# Side-chain changes in a minibinder against a Caldicellulosiruptor hydrolase

The target is an MBL fold metallo-hydrolase from Caldicellulosiruptor.

Target sequence: MFFKCIEVGDILTNCYIFGEKEVVIIDPGDDATKIESVIVENKLVPCAILLTHGHFDHILGCHYLKQRFKLPIYAHENEKEILLNPAYNLSYIVGCEVTINCDGYFKEGDVLEFGDLSFKVIHTPGHTPGSSCFLYGSNILFSGDTLFKDSYGRCDLPLGDERQIFESIKNKLLTLPKSTKVYPGHGIPTTIGDELKNF

Starting minibinder: DEELRRWEEFARALVAYFRKVLERRGLSPEEIDEFAEELEERFLEAAERNGVSERVIDELEDIFYDLLREAIRAHQ

Co-folded model of the target and the binder:
């Protein structure tokens, strides 16, 4: 199994490269050539880009990596407005205008398969309308900006909703096994069990 | 006023981003001023593109300018 976290960009987004020889790239937020180097130097075969959500710090590497490796990009169907609007994904405001037309869109409960890799999609709206987590097996959760160690995603950015994020965390994430490892979009890993006390 | 409240919260989030960039990059005072000016201009344009009323935009301009100046003073 290959599993690497690369902190990218000015606000240190966690880009995950996860799989065996065939891998997915989760949230390639910036520093696309650094991400490329890890893939090439480890002789990995990237299969897809998966987006937990569409804010600029999770998407700026998408175009480079898609072109370089001929990758499809996937995101939740409700994230389309964020991905297609540089003001909403904040790319315009930070000095660039990026839009992402995904090659496919997933929804709650979909199972995404790439070779031997299988992820369950958990739609966790609140940080953004299409914010999603990817559950690998019963024990590895890529939570994006929904759940962090001792914190949760802010909801004061465009299209955010604090009631939704609380419902998403309580009803969909905190019901997972306590030992489930949470790999967030920023910061260090945690577990579902460790986060229960905060809710 | 819900529109003003939501966009003011957004302004504060952008100032938090601005502070992180100042901490991470070794910008000159001139570069800091240019970055702040560009950020403010683009924020207000984003508000206009999203149909925010002119009254609220005028208030946001004052709020965002003050927040950015405060961040610059704190950094220096």
């Amino acid at each position: 199994m290959f599993f690497k976290c690369i902190e990218v960009g000015d606000i240190l987004t966690n880009c995950y490269i996860f799989g065996e020889k065939e891998v997915v790239i989760i949230d390639p937020g910036d520093d696309a050539t650094k991400i490329e180097s890890v893939i090439v130097e480890n002789k990995l075969v990237p299969c897809a880009i998966l987006l937990t959500h569409g804010h600029f710090d999770h998407i700026l590497g998408c175009h480079y990596l898609k072109q370089r490796f001929k990758l499809p990009i996937y995101a939740h169907e409700n994230e389309k407005e964020i991905l297609l609007n540089p003001a909403y994904n904040l790319s315009y405001i930070v000095g660039c205008e990026v839009t992402i037309n995904c090659d496919g869109y997933f929804k709650e409960g979909d199972v995404l398969e790439f070779g031997d890799l299988s992820f369950k999609v958990i739609h966790t709206p609140g940080h953004t309308p299409g914010s999603s987590c990817f559950l690998y097996g019963s024990n590895i959760l890529f939570s994006g900006d929904t759940l962090f160690k001792d914190s949760y995603g802010r909801c004061d950015l465009p299209l955010g909703d604090e009631r939704q994020i609380f419902e998403s965390i309580k009803n969909k994430l905190l019901t997972l096994p306590k030992s489930t490892k949470v790999y967030p979009g920023h910061g260090i890993p945690t577990t579902i069990g460790d986060e229960l006390k905060n809710f | 006023d819900e529109e003003l409240r939501r966009w003011e919260e957004f302004a504060r989030a952008l100032v938090a981003y601005f502070r992180k960039v100042l901490e991470r990059r070794g910008l000159s005072p001139e570069e800091i001023d240019e970055f702040a000016e560009e950020l403010e201009e683009r924020f207000l344009e984003a508000a206009e593109r999203n149909g925010v009323s002119e009254r609220v935009i005028d208030e946001l301009e004052d709020i965002f300018y003050d927040l950015l100046r405060e961040a610059i003073r704190a950094h220096q």

Every structure and every verdict on binding here comes from a prediction, and none from a measurement.

## Phe10Lys and Tyr17Phe

We begin in the binder's first helix with Phe10Lys and Tyr17Phe, and predicted binding is weaker. In the starting design, Phe10 rests against the target's Leu90, Ile93, Leu157 and Pro158, while Tyr17 meets target Ile11, Phe56 and Val94. The variant cannot be placed reliably. A charged lysine probably suits that greasy patch poorly, though the missing tyrosine hydroxyl could also matter.

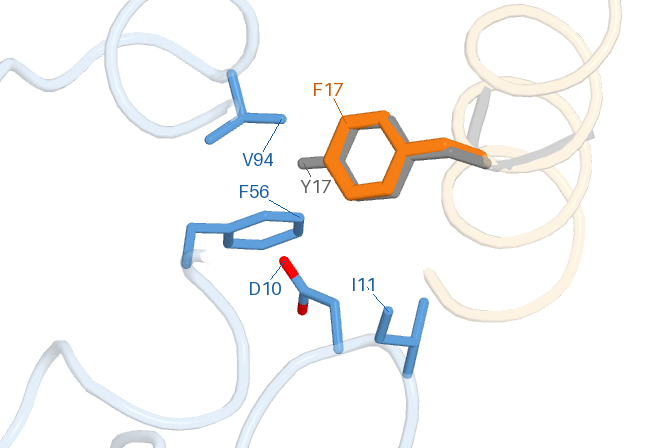
Tyr17Phe is laid onto the earlier pose, with the old side chain gray, the new one orange, and target Asp10, Ile11, Phe56 and Val94 blue. Only one of the repeated predictions is pictured each time, with dashes for its possible hydrogen bonds; the text follows the consensus of the predictions, so the two can differ.

## Arg6Ser, Leu39His, Arg42Met and Phe43Val

With Arg6Ser, Leu39His, Arg42Met and Phe43Val, computed binding goes down from the start. The two arginines originally hydrogen-bond to the target backbone, Arg6 at Gly160 and Arg42 at Tyr92. Binder Leu39 leans on target Ile93, which Phe43 only grazes. No dependable arrangement emerges for the variant, so we cannot tell which change hurts.

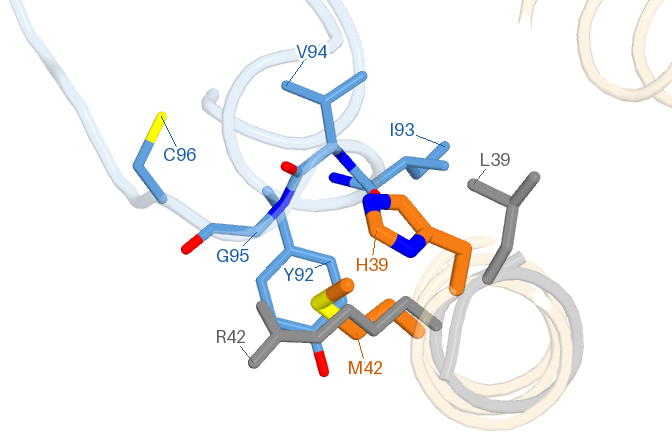
Arg42Met and Leu39His are overlaid on the earlier pose beside target Tyr92 through Cys96.

## Glu9Lys and Tyr17Leu

Pairing Glu9Lys with Tyr17Leu makes the design less likely to bind, by the model. Binder Glu9 sits near the target's Asp156, another negative charge, so lysine looks sensible. But leucine at 17 takes an aromatic ring away from target Ile11, Phe56 and Val94. That loss may outweigh any charge benefit, although the variant's placement is uncertain.

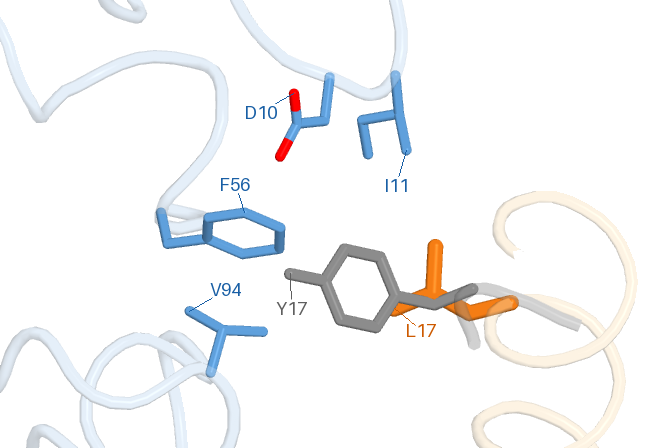
Tyr17Leu is shown among target Asp10, Ile11, Phe56 and Val94.

## Glu9Pro

Glu9Pro alone leaves predicted binding about the same. Proline still touches target Asp156 and removes the repulsion, while binder Leu39 loses contact with target Ile93. Proline also tends to strain helices, so gains and costs may cancel. We keep the starting design.

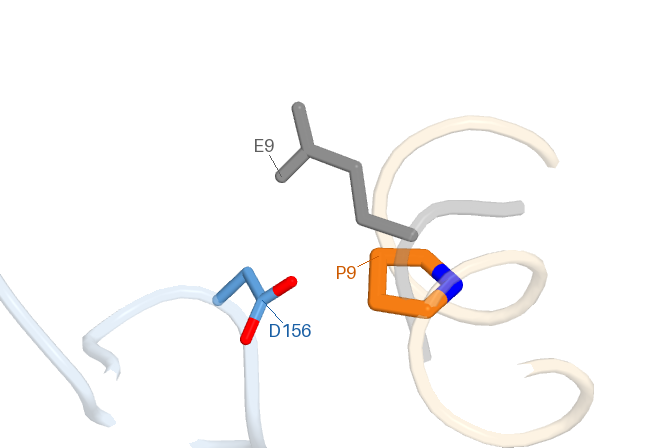
Glu9Pro appears next to target Asp156.

## Phe10Lys and Arg24Lys

Next come Phe10Lys and Arg24Lys, and computed binding goes down. Binder Arg24 lies against target Asp10, and lysine preserves its positive charge. We have no trustworthy structure to inspect, but suspicion again falls on Lys10, which would bring a charge into nonpolar surroundings.

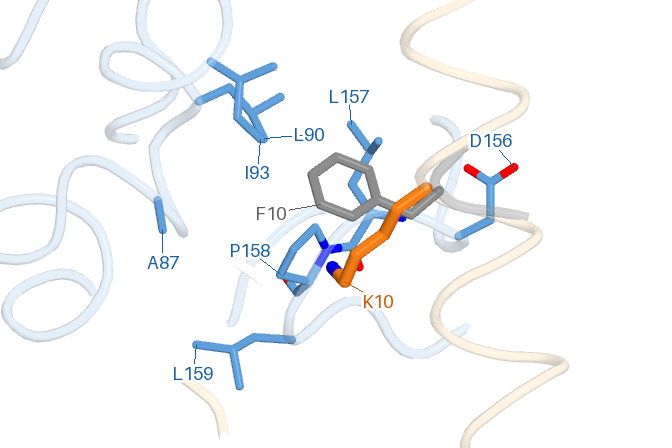
Phe10Lys is laid onto the earlier pose near target Leu90, Ile93, Leu157 and Pro158.

## Phe10Met, Leu14Val, Arg24Leu and Arg42Ile

Combining Phe10Met, Leu14Val, Arg24Leu and Arg42Ile makes little difference to predicted binding. The binder shifts: Met10 meets target Ala87, Val14 stays on Ile93, and Leu24 finds target Ile11 and Leu12. Binder Ile42 remains against target Tyr92 and Ile93, but hydrogen bonds to Tyr92 from binder positions 42 and 45 disappear. New hydrophobic contacts seem to offset the losses, and none of these changes is kept.

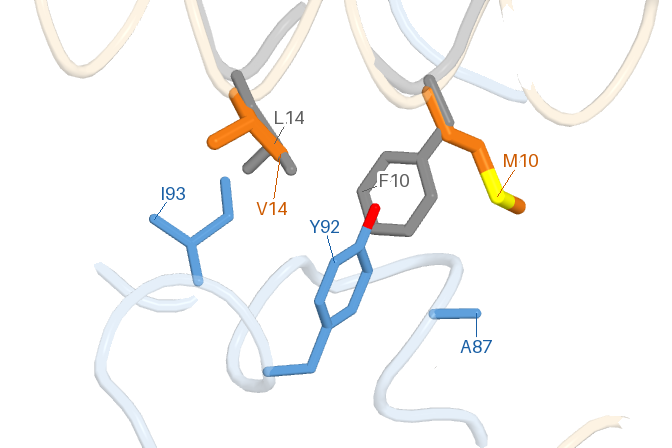
Phe10Met and Leu14Val are shown with target Ala87, Tyr92 and Ile93, the old binder laid onto the new pose.

## Ala13Tyr and Ala46Ser

With Ala13Tyr and Ala46Ser, predicted binding is stronger. Binder Ala13 hardly reaches the target's Arg154 and Leu157, whereas tyrosine lies against both and against Leu90. Binder position 46 touches target Ile93 before and after. The ring filling spare room is the likelier explanation, though the changes are not separated. This variant becomes the best design so far.

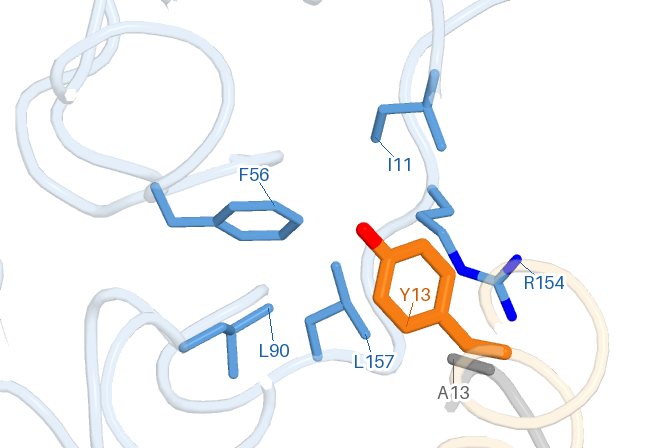
Ala13Tyr is shown amid target Ile11, Phe56, Leu90, Arg154 and Leu157.

## Glu9Asp, Phe10Ile, Arg24Ala and Arg25Glu

On that background, Glu9Asp, Phe10Ile, Arg24Ala and Arg25Glu send computed binding down. Binder Arg25 forms a salt bridge with target Asp10, with Arg24 alongside. Removing one positive charge and reversing the other plausibly turns attraction into repulsion. Meanwhile binder position 9 stays acidic and position 10 loses its ring. Without a reliable complex, we cannot divide the blame.

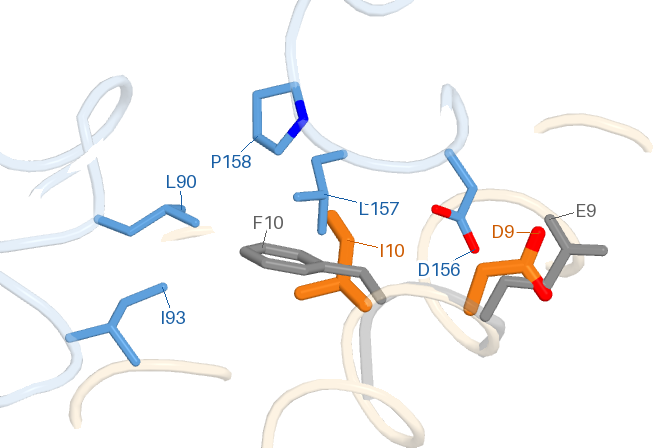
Phe10Ile and Glu9Asp are overlaid on the earlier pose by target Leu90, Ile93 and Asp156 through Pro158.

## Tyr17Asn

The single change Tyr17Asn gives far weaker predicted binding. Tyrosine covers the target's Ile11, Phe56 and Val94, and with asparagine the model finds no convincing fit. A short polar amide presumably cannot replace a broad ring on this hydrophobic surface. Here the effect belongs to one position.

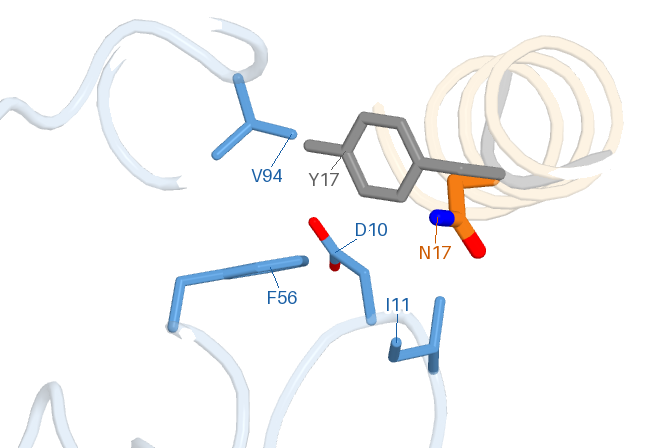
Tyr17Asn appears beside target Asp10, Ile11, Phe56 and Val94.

## Ser46Phe

In the binder's second helix, Ser46Phe makes computed binding go up. Serine reaches only target Ile93, while phenylalanine adds the target's Ala87, Tyr88 and Pro158. The larger side chain probably buries more nonpolar surface by spanning two stretches of the target. We carry Phe46 forward.

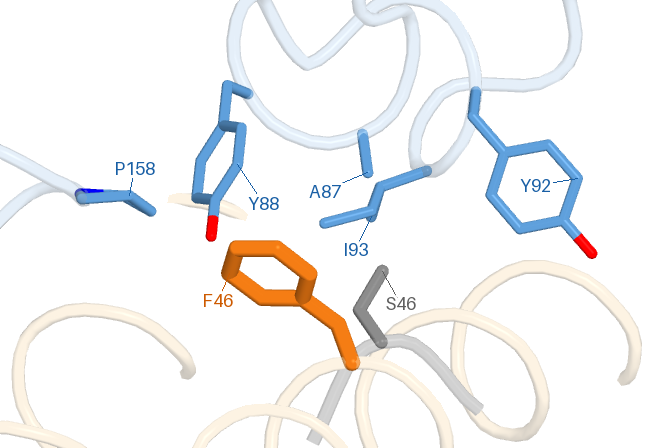
Ser46Phe is shown with target Ala87, Tyr88, Tyr92, Ile93 and Pro158.

## Glu9Asn, Phe10Pro, Phe43His and Phe64Leu

Add Glu9Asn, Phe10Pro, Phe43His and Phe64Leu, and the variant is far more likely to bind, by the model. Binder Asn9 replaces the repulsion at target Asp156 with a hydrogen bond to its backbone. His43 hydrogen-bonds to target Tyr92 and rests against it, where phenylalanine merely brushed Ile93. Pro10 retains only target Pro158, and Leu64, in the third helix, makes no lasting target contact.

Other contacts rearrange too: target Phe56, for example, now meets binder Tyr13 instead of Tyr17. The new hydrogen bonds may explain the gain, but no single change can claim it. Evidently Phe10 is replaceable. All four changes join the best design so far.

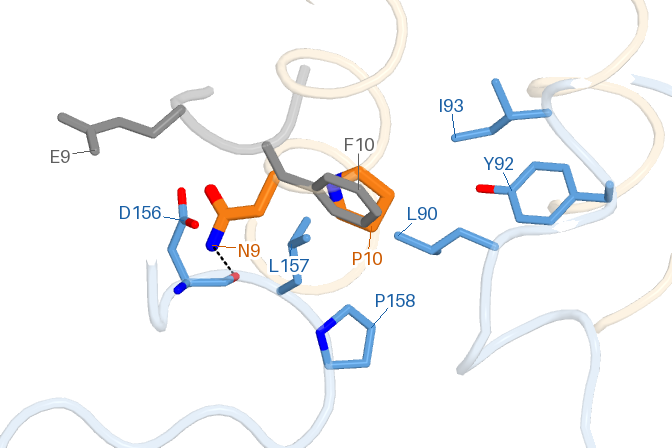
Phe10Pro and Glu9Asn appear with target Leu90, Tyr92, Ile93 and Asp156 through Pro158.

## Ala16Asp and Arg42Asn

Predicted binding is much weaker after Ala16Asp and Arg42Asn. By now, binder Arg42 hydrogen-bonds to the backbone of target Ile93 and lies over Gly95, while binder Ala16 has no persistent target partner. The shorter reach at 42 or the new charge at 16 could be responsible, and the structure is too uncertain to decide.

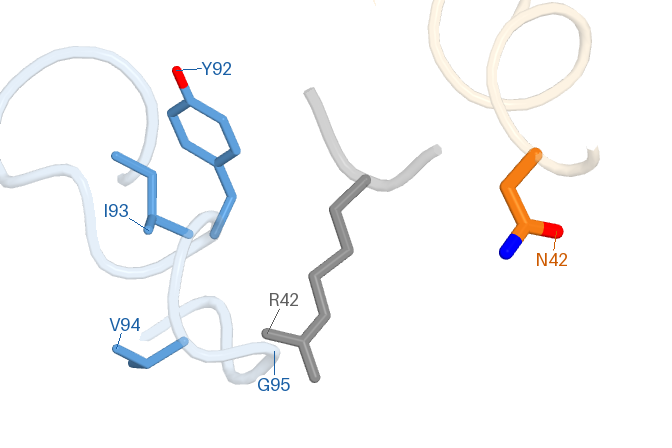
Arg42Asn is laid onto the earlier pose beside target Tyr92 through Gly95.

## Arg42Asn and Leu60Gln

When Arg42Asn comes with Leu60Gln, computed binding goes down sharply. Asn42 keeps the backbone hydrogen bond to target Ile93 but leaves Gly95. Binder Arg6 also loses target Pro158, and Tyr17 loses Ile93. Position 60 has no stable target contact either way, so glutamine might instead disturb the binder's own fold. Asn42 is common to both drops, but is never tested alone.

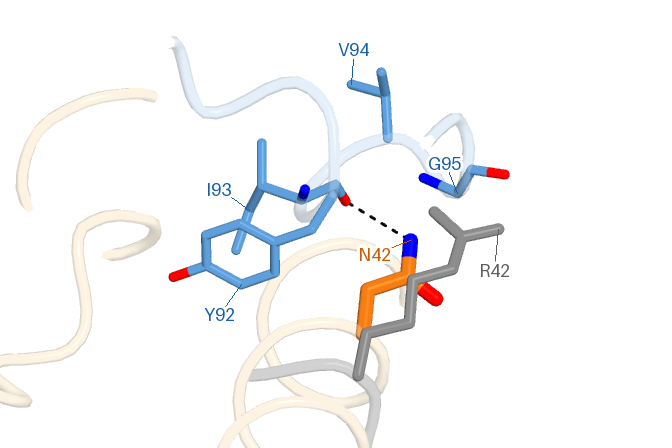
Arg42Asn is shown against target Tyr92, Ile93, Val94 and Gly95.

## Arg6Asp, Leu14Tyr, Arg42Gly and Arg49Leu

Together, Arg6Asp, Leu14Tyr, Arg42Gly and Arg49Leu leave the design far less likely to bind, by the model. They remove the arginines that meet target Pro158, hydrogen-bond to the Ile93 backbone and form a salt bridge with Glu97. Tyrosine at 14 may also crowd target Ile93, and glycine may loosen the helix. With no credible placement, these remain guesses.

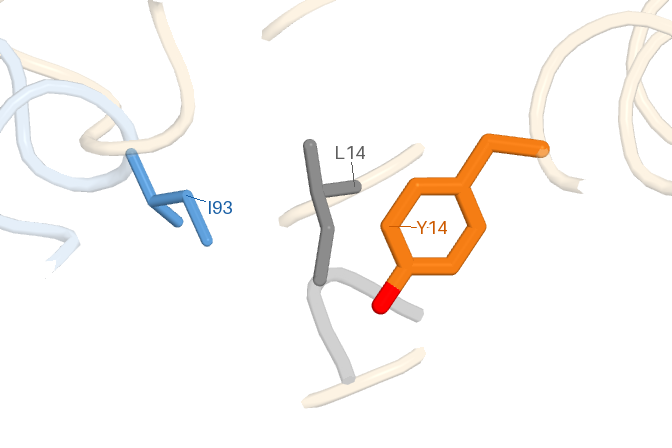
Leu14Tyr is overlaid on the earlier pose next to target Ile93.

## Leu14Ala

With Leu14Ala, predicted binding is essentially unchanged. Alanine touches target Ile93 just as leucine does, suggesting that the extra bulk contributes little. Leucine stays.

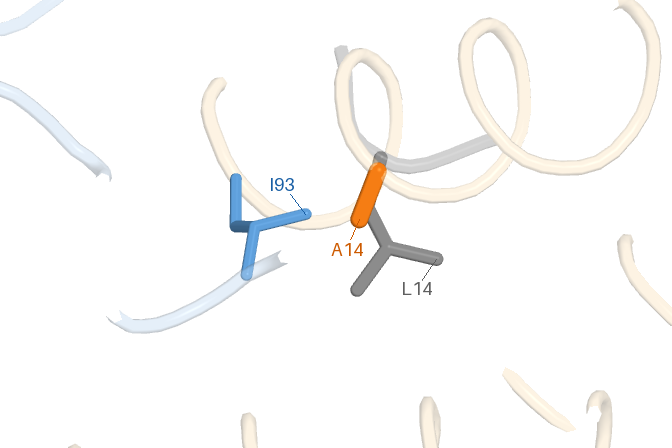
Leu14Ala appears beside target Ile93.

## What this target wants from a binder

The best design overall carries Glu9Asn, Phe10Pro, Ala13Tyr, Phe43His, Ala46Phe and Phe64Leu. Its interface is confidently modelled, and its predicted binding is far stronger than at the start.

Final sequence: DEELRRWENPARYLVAYFRKVLERRGLSPEEIDEFAEELEERHLEFAERNGVSERVIDELEDILYDLLREAIRAHQ

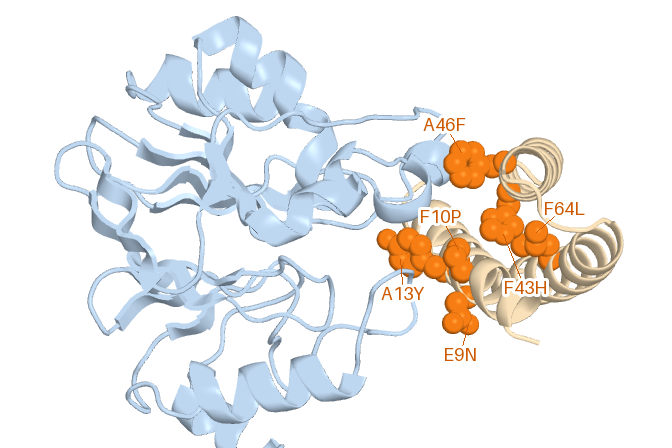
The whole final complex shows the target in pale blue and the binder in pale orange, with side chains that differ from the start as orange spheres.

The predictions favor aromatic side chains on the target's hydrophobic patches. Binder Tyr17 covers target Ile11, Ile93 and Val94, and Phe46 ends up against target Pro86, Ala87, Tyr92 and Glu97. Single changes support both. Binder Tyr13, supported less directly, spans target Phe56, Leu90, Ile93, Arg154 and Leu157.

Around these rings, the favored design has matched polar groups: a neutral Asn9 at target Asp156, His43 at target Tyr92, and Arg42 at the target's Ile93 backbone. Binder Arg24 and Arg25 pair with target Asp10, and Arg49 with target Glu97. Binder position 10 accepts proline in this setting, and a small or medium aliphatic residue suffices at 14.

The clearest thing to avoid is a small polar residue at binder position 17. More tentatively, because these changes come in combinations, the predictions disfavor lysine at 10, acidic residues facing target Asp10 or Asp156, and asparagine or glycine at 42.